Designing a nanobody against the NUMOD4 motif

A leucine on a strand of the NUMOD4 motif from Enterobacteriaceae stands out in our target site, offering a nonpolar side chain to pack against and a backbone to hydrogen bond with.

The target sequence is: MKFLPVVGWEGIYQVNECGDVISLPRVILRRDGTKQRFNGGPLKQFLNTNGYCVVRLSDASNGRREIARVHRLVQKHFYRILMVSPR

The starting nanobody is: QVQLQESGGGLVQAGGSLRLSCAASGTNISIYVMGWYRQAPGKQREWVAGISSDGTTKYADFVKGRFTISRDNAKNTVFLQMNSLKPEDTAVYYCNRNGIPHGGSDGPWGKGTQVTVSS

Backbone model:
Amino acid sequence: MKFLPVVGWEGIYQVNECGDVISLPRVILRRDGTKQRFNGGPLKQFLNTNGYCVVRLSDASNGRREIARVHRLVQKHFYRILMVSPR
Amino acid sequence: QVQLQESGGGLVQAGGSLRLSCAASGTNISIYVMGWYRQAPGKQREWVAGISSDGTTKYADFVKGRFTISRDNAKNTVFLQMNSLKPEDTAVYYCNRNGIPHGGSDGPWGKGTQVTVSS
């Protein structure tokens, strides 16, 4: 299955139509001048309090963090979604 | 390729119990939210239960404490213990990775396992 960039997280995370979410390998330069290496790999998925499947996204280069619903990440690229209300 | 094989269904009298199993291959269930769904004839598939990668569980309101989802990550298998079964629980039961809406993806569904509860 084809992986595409998570919208707004290009270069950091990708998602496919089956809802697999991966972190890409990368190196960032920390504010103190040291390098931080990320090896990448699949993200663990969790149930939130509303019963949605989520992943935790972060960008250490700027401290950005987001808890994102997997179905919405898929929807932004793979659009032909039947509207099912997962509770 | 991801494959899901449900088993453990059957015919049971109201008030009875069944234990469903879902053996997965081609995916590591330990990192996913896994779920059980059901579909009765002429109805939409509906979510029954989910188990988070950290072991947290959630259930649809109609379960009312009668069902328990569990998993064995070493066997890559998910279970649904169903107690106090009612005729309205009659359906084909499916497991899958939870939270993925059907939307132009042919996401991997198994054949399901039939549960029939007689009054």
């Amino acid at each position: 299955m084809k992986f595409l960039p998570v919208v707004g997280w290009e270069g950091i995370y990708q998602v496919n139509e089956c809802g697999d979410v991966i972190s890409l390998p990368r190196v960032i330069l920390r504010r103190d001048g040291t390098k931080q290496r990320f090896n990448g790999g699949p993200l663990k998925q969790f149930l939130n309090t509303n019963g949605y499947c989520v992943v935790r996204l972060s960008d250490a280069s700027n401290g950005r963090r987001e808890i994102a619903r997997v179905h919405r990440l898929v929807q932004k690229h793979f659009y032909r979604i039947l509207m099912v209300s997962p509770r | 390729q991801v494959q899901l094989q449900e088993s453990g269904g059957g015919l049971v009298q109201a008030g009875g119990s069944l234990r469903l199993s879902c053996a997965a291959s081609g995916t590591n269930i330990s990192i996913y939210v896994m779920g059980w769904y059901r579909q009765a004839p002429g109805k939409q598939r509906e979510w029954v239960a989910g188990i988070s990668s950290d072991g947290t569980t959630k259930y649809a309101d109609f379960v009312k404490g009668r069902f328990t989802i569990s998993r064995d990550n070493a066997k890559n298998t998910v279970f649904l213990q169903m107690n106090s079964l009612k005729p309205e629980d009659t359906a084909v039961y499916y497991c899958n990775r939870n939270g993925i809406p059907h939307g132009g993806s042919d996401g991997p569904w198994g054949k399901g396992t039939q549960v029939t509860v007689s009054s």

Numbering runs sequentially along each chain and follows no antibody scheme. All structures and effects described here come from computation, not experiment.

That leucine is target L47. In the starting complex, binder V33 rests against it and target Q45, F46 and C53, while binder I31, S52 and S53 hydrogen bond to the backbone of this stretch. Binder Y32 and R97 engage target D20. Each step makes a mutation in the incumbent, the best design so far, and is judged against it.

We begin with G99N in CDR3, where the glycine only grazes target C53 and H71. Predicted affinity is essentially unchanged, and the starting design stays. The asparagine brushes target C18, G19, Q45 and C53, apparently without forming any substantial interaction.

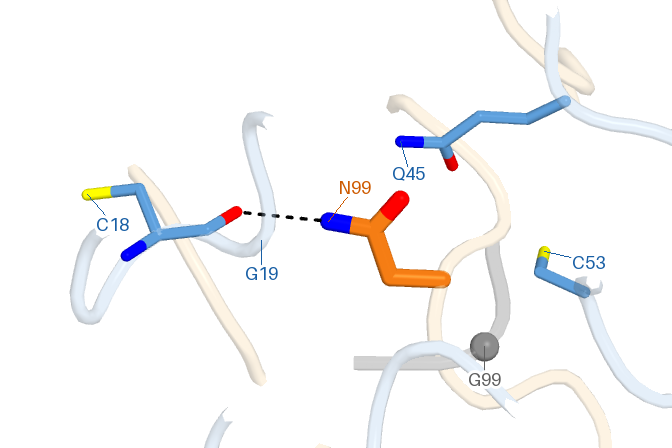
G99N with target C18, G19, Q45 and C53, showing the old side chain in gray, the new one in orange and target residues in blue. Throughout, dashed lines are the polar contacts of just the one model drawn; a bond that most other predictions lack is treated as absent in the text.

I51P replaces a CDR2 isoleucine that has only marginal contact with target L47. The mutation is computed to be strongly unfavorable and is dropped. The pose shifts, and despite some new contacts, binder S52 loses its hydrogen bond to the target L47 backbone and binder S53 its backbone pairing with target Q45. Proline restricts the backbone and lacks an amide hydrogen, so it probably distorts the segment carrying these serines.

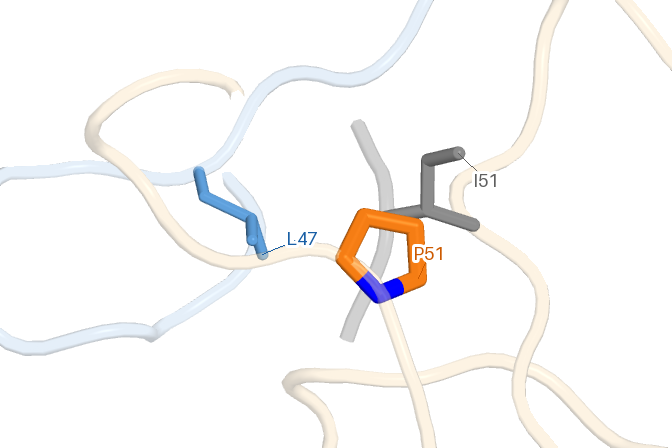
I51P beside target L47.

G99L returns to the glycine lying loosely near target C53 and H71. Predicted affinity rises, and this variant becomes the incumbent. In a shifted pose, the leucine packs against target C53 and V70 and pairs its backbone with that of C53. Binder R97 also gains hydrogen bonds to target Q45 and the backbones of C18 and G19. Since asparagine makes no difference here, the benefit likely depends on nonpolar bulk.

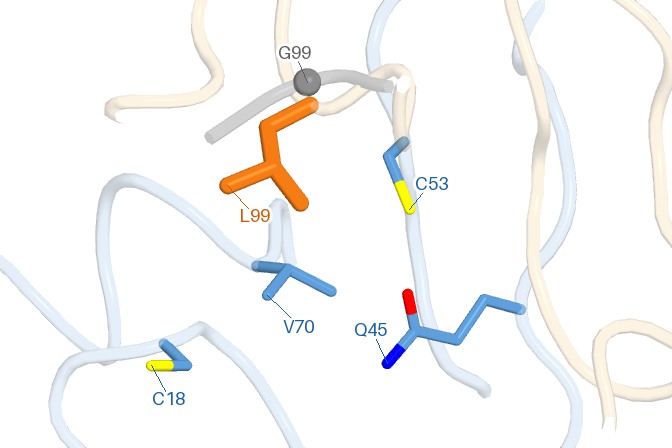
G99L with target C18, Q45, C53 and V70.

V33I adds a carbon to the CDR1 valine seated among target Q45, F46, L47 and C53. It underperforms severely in silico, so valine stays. No reliable pose emerges, which leaves the new contacts unknown. A reasonable inference is that valine already fills the available space.

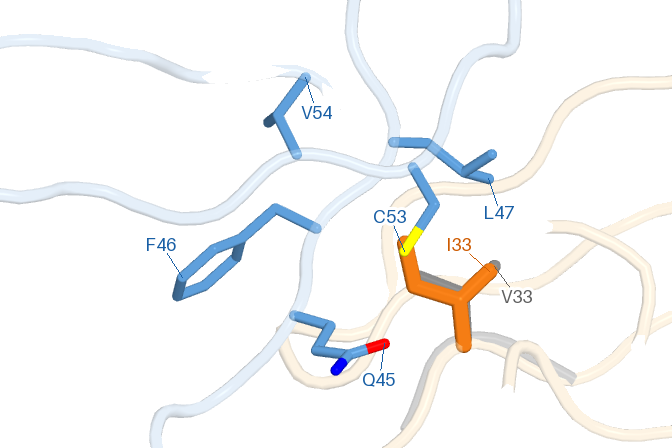
V33I laid onto the earlier design's pose, with target Q45, F46, L47, C53 and V54.

K58Y changes a CDR2 lysine that, in the incumbent, lies against target L47 and T49 and hydrogen bonds to the T49 backbone. Predicted affinity falls steeply, and lysine is retained. The tyrosine packs against target L47 and bonds to its backbone instead. The pose moves, costing binder S52 its packing with target L47 and binder L99 its packing with target V70. The rigid ring may be unable to fit without displacing the rest of the interface.

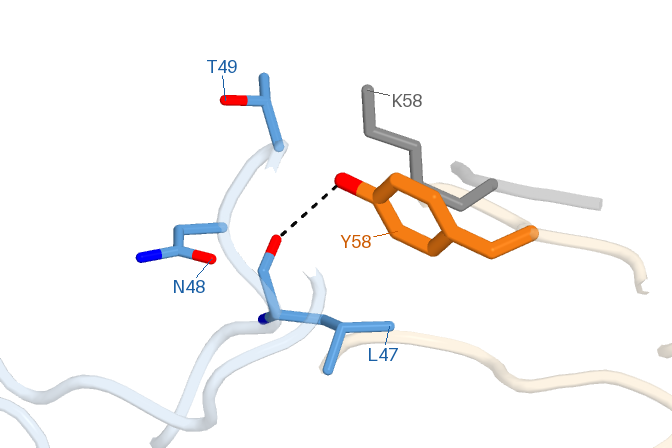
K58Y with target L47, N48 and T49.

N98L alters a CDR3 asparagine in faint contact with target L47, G51 and C53. This mutation is expected to enhance affinity, making N98L/G99L the incumbent. The leucine touches the same residues just as lightly, while binder K58 trades packing against target L47 and T49 for G51. These contacts do not explain the gain, though an effect on loop shape is possible.

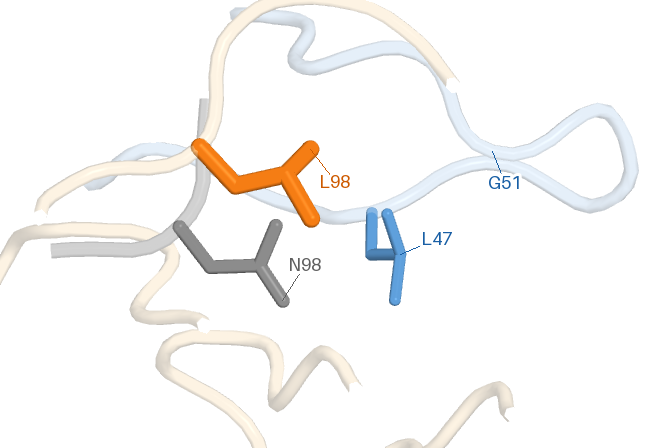
N98L with target L47 and G51.

I100N puts a polar amide in place of the CDR3 isoleucine that rests on target Y52 and H71. The change is computed to be neutral and is not kept. Asparagine holds on to target Y52 but not H71, suggesting that the histidine contact contributes little.

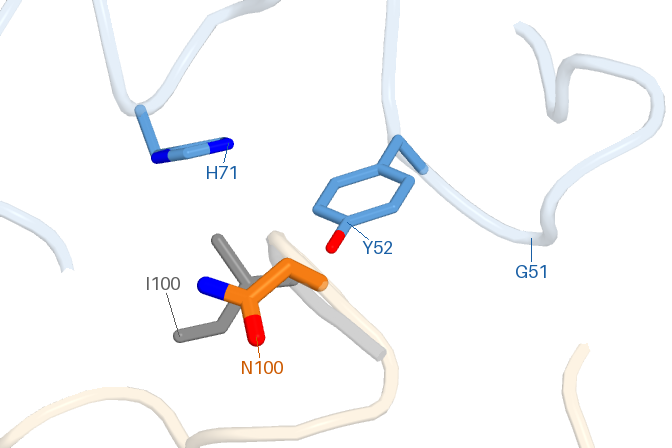
I100N with target G51, Y52 and H71.

S53T adds a methyl group to a CDR2 serine that hydrogen bonds to the target Q45 backbone through both its own backbone and its side chain. Predicted affinity holds about level, and serine stays. Threonine loses the backbone pairing but keeps the side-chain bond, so the preserved hydroxyl may be enough.

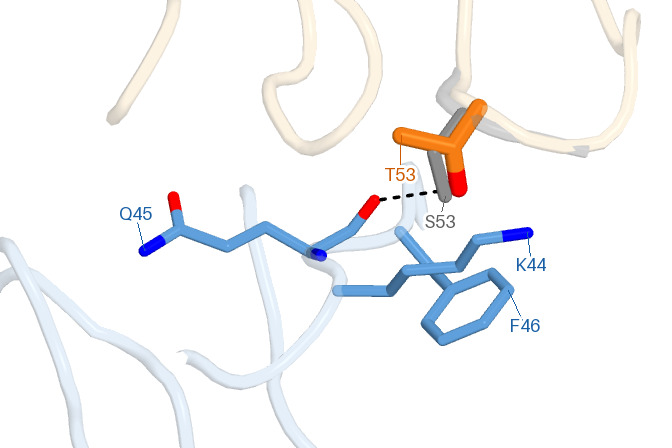
S53T with target K44, Q45 and F46.

S52H replaces the neighboring serine, which sits against target F46 and L47 and bonds to the L47 backbone. It is expected to reduce affinity greatly and is discarded. The variant cannot be placed on the target with confidence. Plausibly, an imidazole ring is too large for a position so close to the target strand.

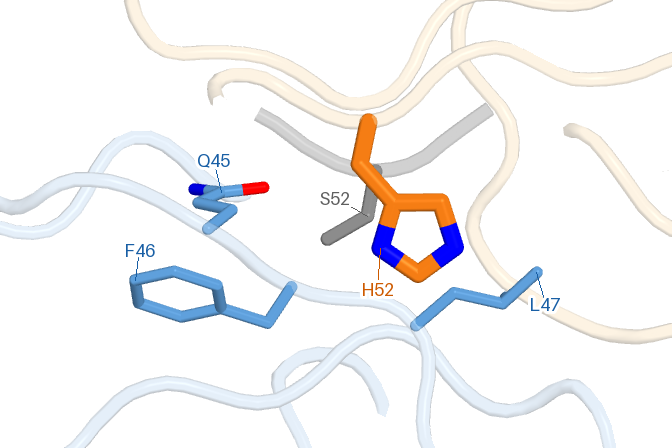
S52H with target Q45, F46 and L47.

V33Y puts an aromatic ring where valine meets target Q45, F46, L47 and C53. The result is computed to be highly unfavorable, and the incumbent stands. Again there is no trustworthy pose. With both isoleucine and tyrosine faring badly, a tight size limit is the simplest reading.

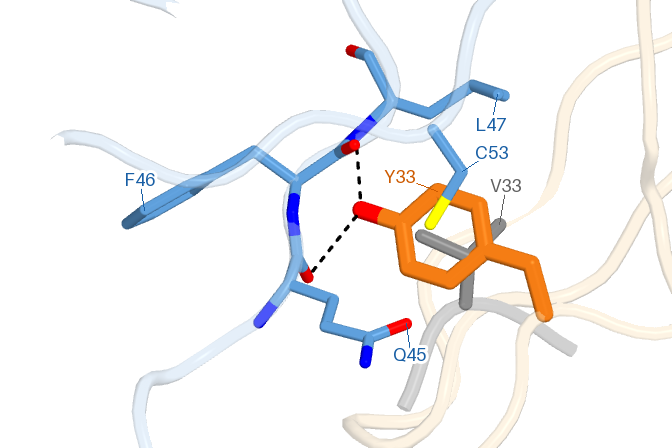
V33Y with target Q45, F46, L47 and C53.

S52G removes the serine side chain, at the position that contacts target F46 and L47 and bonds to the L47 backbone. The variant outperforms the incumbent in silico, so S52G/N98L/G99L is carried forward. Glycine only skims target Q45 and L47, while binder K58 regains packing against target T49. Taken with the histidine result, this suggests that room or backbone freedom matters more here than the hydrogen bond.

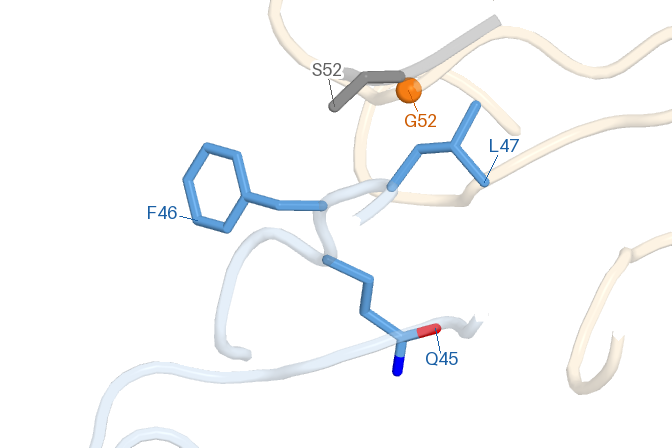
S52G with target Q45, F46 and L47.

I100T shortens the isoleucine, which now lies against target Y52, H71 and L82. Predicted affinity scarcely moves, and the incumbent remains. Threonine keeps target Y52 and H71. Elsewhere, binder H102 gains a hydrogen bond to target Y52 and binder I31 packs against target P42, perhaps offsetting the lost contact.

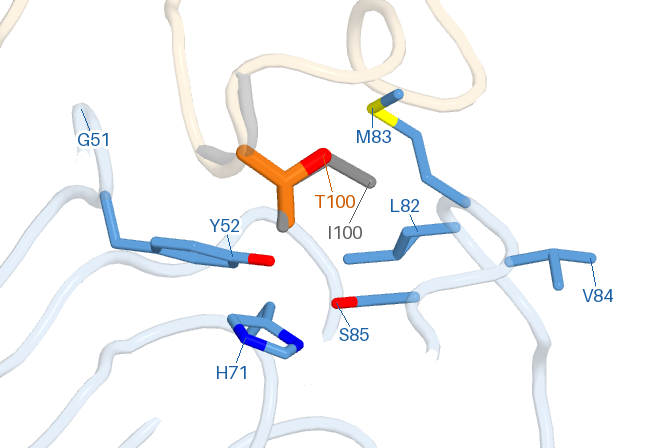
I100T with target Y52, H71, L82 and their neighbors.

T57I makes a CDR2 position more hydrophobic, at a threonine that hardly reaches target L47. The variant performs on a par with the incumbent in silico and is set aside. Isoleucine is just as peripheral, which probably explains the result, although binder Y32 picks up packing against target Q45.

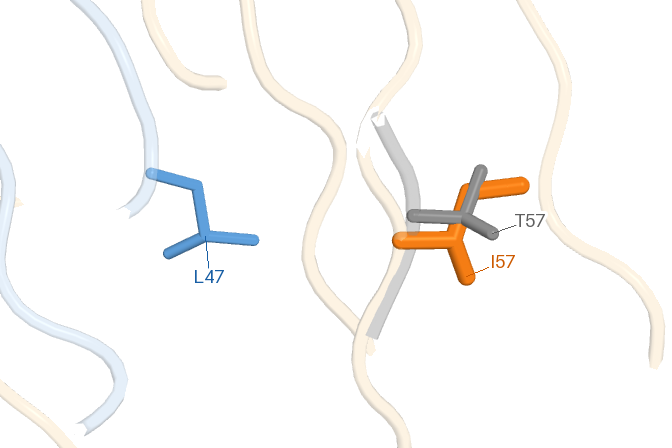
T57I beside target L47.

G104L adds a side chain to a CDR3 glycine in glancing contact with target L82. No appreciable change in affinity is expected, and glycine stays. The leucine finds no consistent partner, though binder I31 gains contact with target P42. Nonpolar bulk presumably offers little without a surface to bury it against.

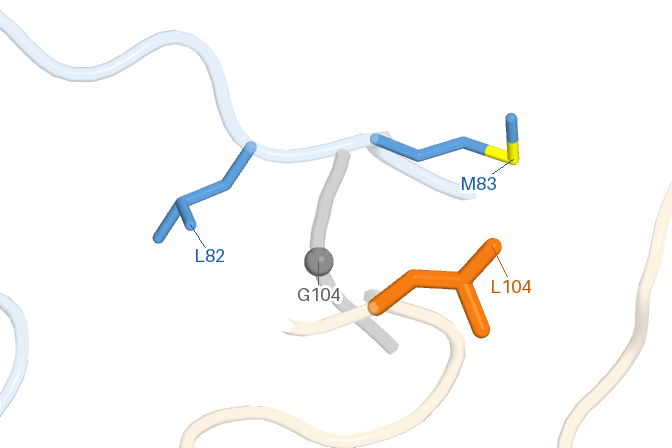
G104L with target L82 and M83.

D106A removes the charge from a CDR3 aspartate that lies against target R80 and forms a salt bridge with it. The computed effect is negligible, so aspartate is retained. Alanine packs against target C18 instead, and binder I31 against target P42. Either these contacts compensate or the salt bridge is worth little, as is common when water competes for the charges.

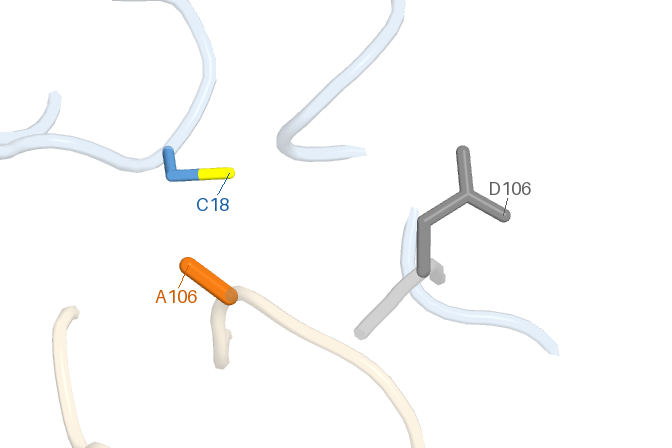
D106A with target C18, the old binder laid onto the new pose.

I100N is now tried in the incumbent carrying S52G, where the isoleucine contacts target Y52, H71 and L82. Predicted affinity again stays about the same, and the mutation is not adopted. Asparagine keeps target Y52 and H71. Binder I31 and H102 gain packing against target P42 and Y52, respectively, while binder D106 loses its salt bridge. This part of the loop seems able to exchange contacts at little cost.

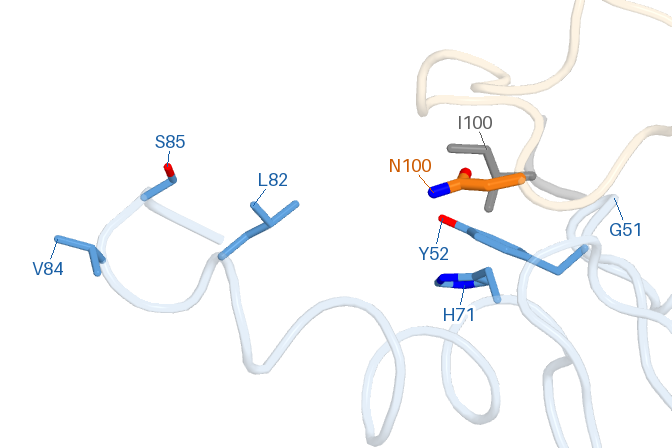
I100N with target G51, Y52, H71, L82, V84 and S85.

I51W enlarges the CDR2 isoleucine at the fringe of target L47. Predicted affinity falls, and isoleucine stays. Tryptophan still only grazes that leucine, and binder I31 and Y32 gain packing against target P42 and Q45, so the contacts do not account for the loss. Together with the proline result, it hints that this position supports the nanobody's own structure.

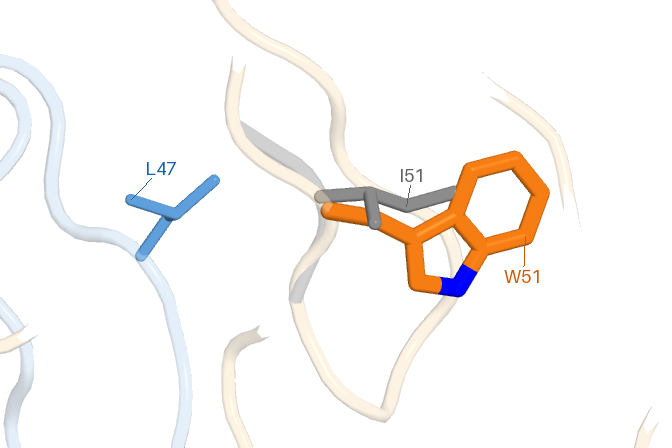
I51W beside target L47.

P101Q replaces a CDR3 proline resting on target G51 and Y52. In silico the variant roughly matches the incumbent, which is kept. Glutamine stays against target G51 and pairs backbones with it, but gives up Y52, apparently an even trade.

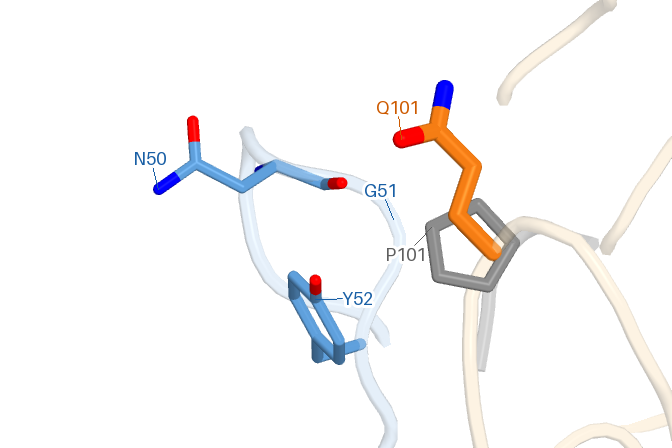
P101Q with target N50, G51 and Y52.

The best design overall is S52G/N98L/G99L. It far outperforms the starting nanobody in silico, and its interface is predicted with confidence.

Its sequence is: QVQLQESGGGLVQAGGSLRLSCAASGTNISIYVMGWYRQAPGKQREWVAGIGSDGTTKYADFVKGRFTISRDNAKNTVFLQMNSLKPEDTAVYYCNRLLIPHGGSDGPWGKGTQVTVSS

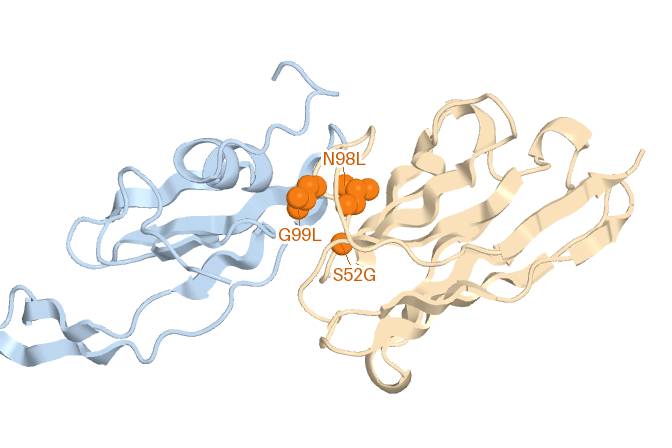
The whole final complex, with the target in pale blue, the binder in pale orange and the side chains that differ from the start as orange spheres.

The predictions favor a binder that fits closely along target Q45 to L47 and against C53. Binder I31 and S53 pair with the backbone of target Q45, binder Y32 and R97 supply polar partners for target D20, and a flexible lysine at binder position 58 reaches target L47 and T49 to G51. Among the residues tried in the binder, the preferences are a compact valine at 33, glycine at 52, and leucine at 99 to cover target C53 and V70. Leucine is also favored at binder position 98, for reasons the contacts leave open.

The substitutions tried at binder positions 53, 57, 100, 101, 104 and 106 leave predicted affinity about the same, even where a salt bridge disappears. What the predictions advise against is a larger side chain at binder position 33 or 52, tyrosine at 58, and proline or tryptophan in place of the isoleucine at 51.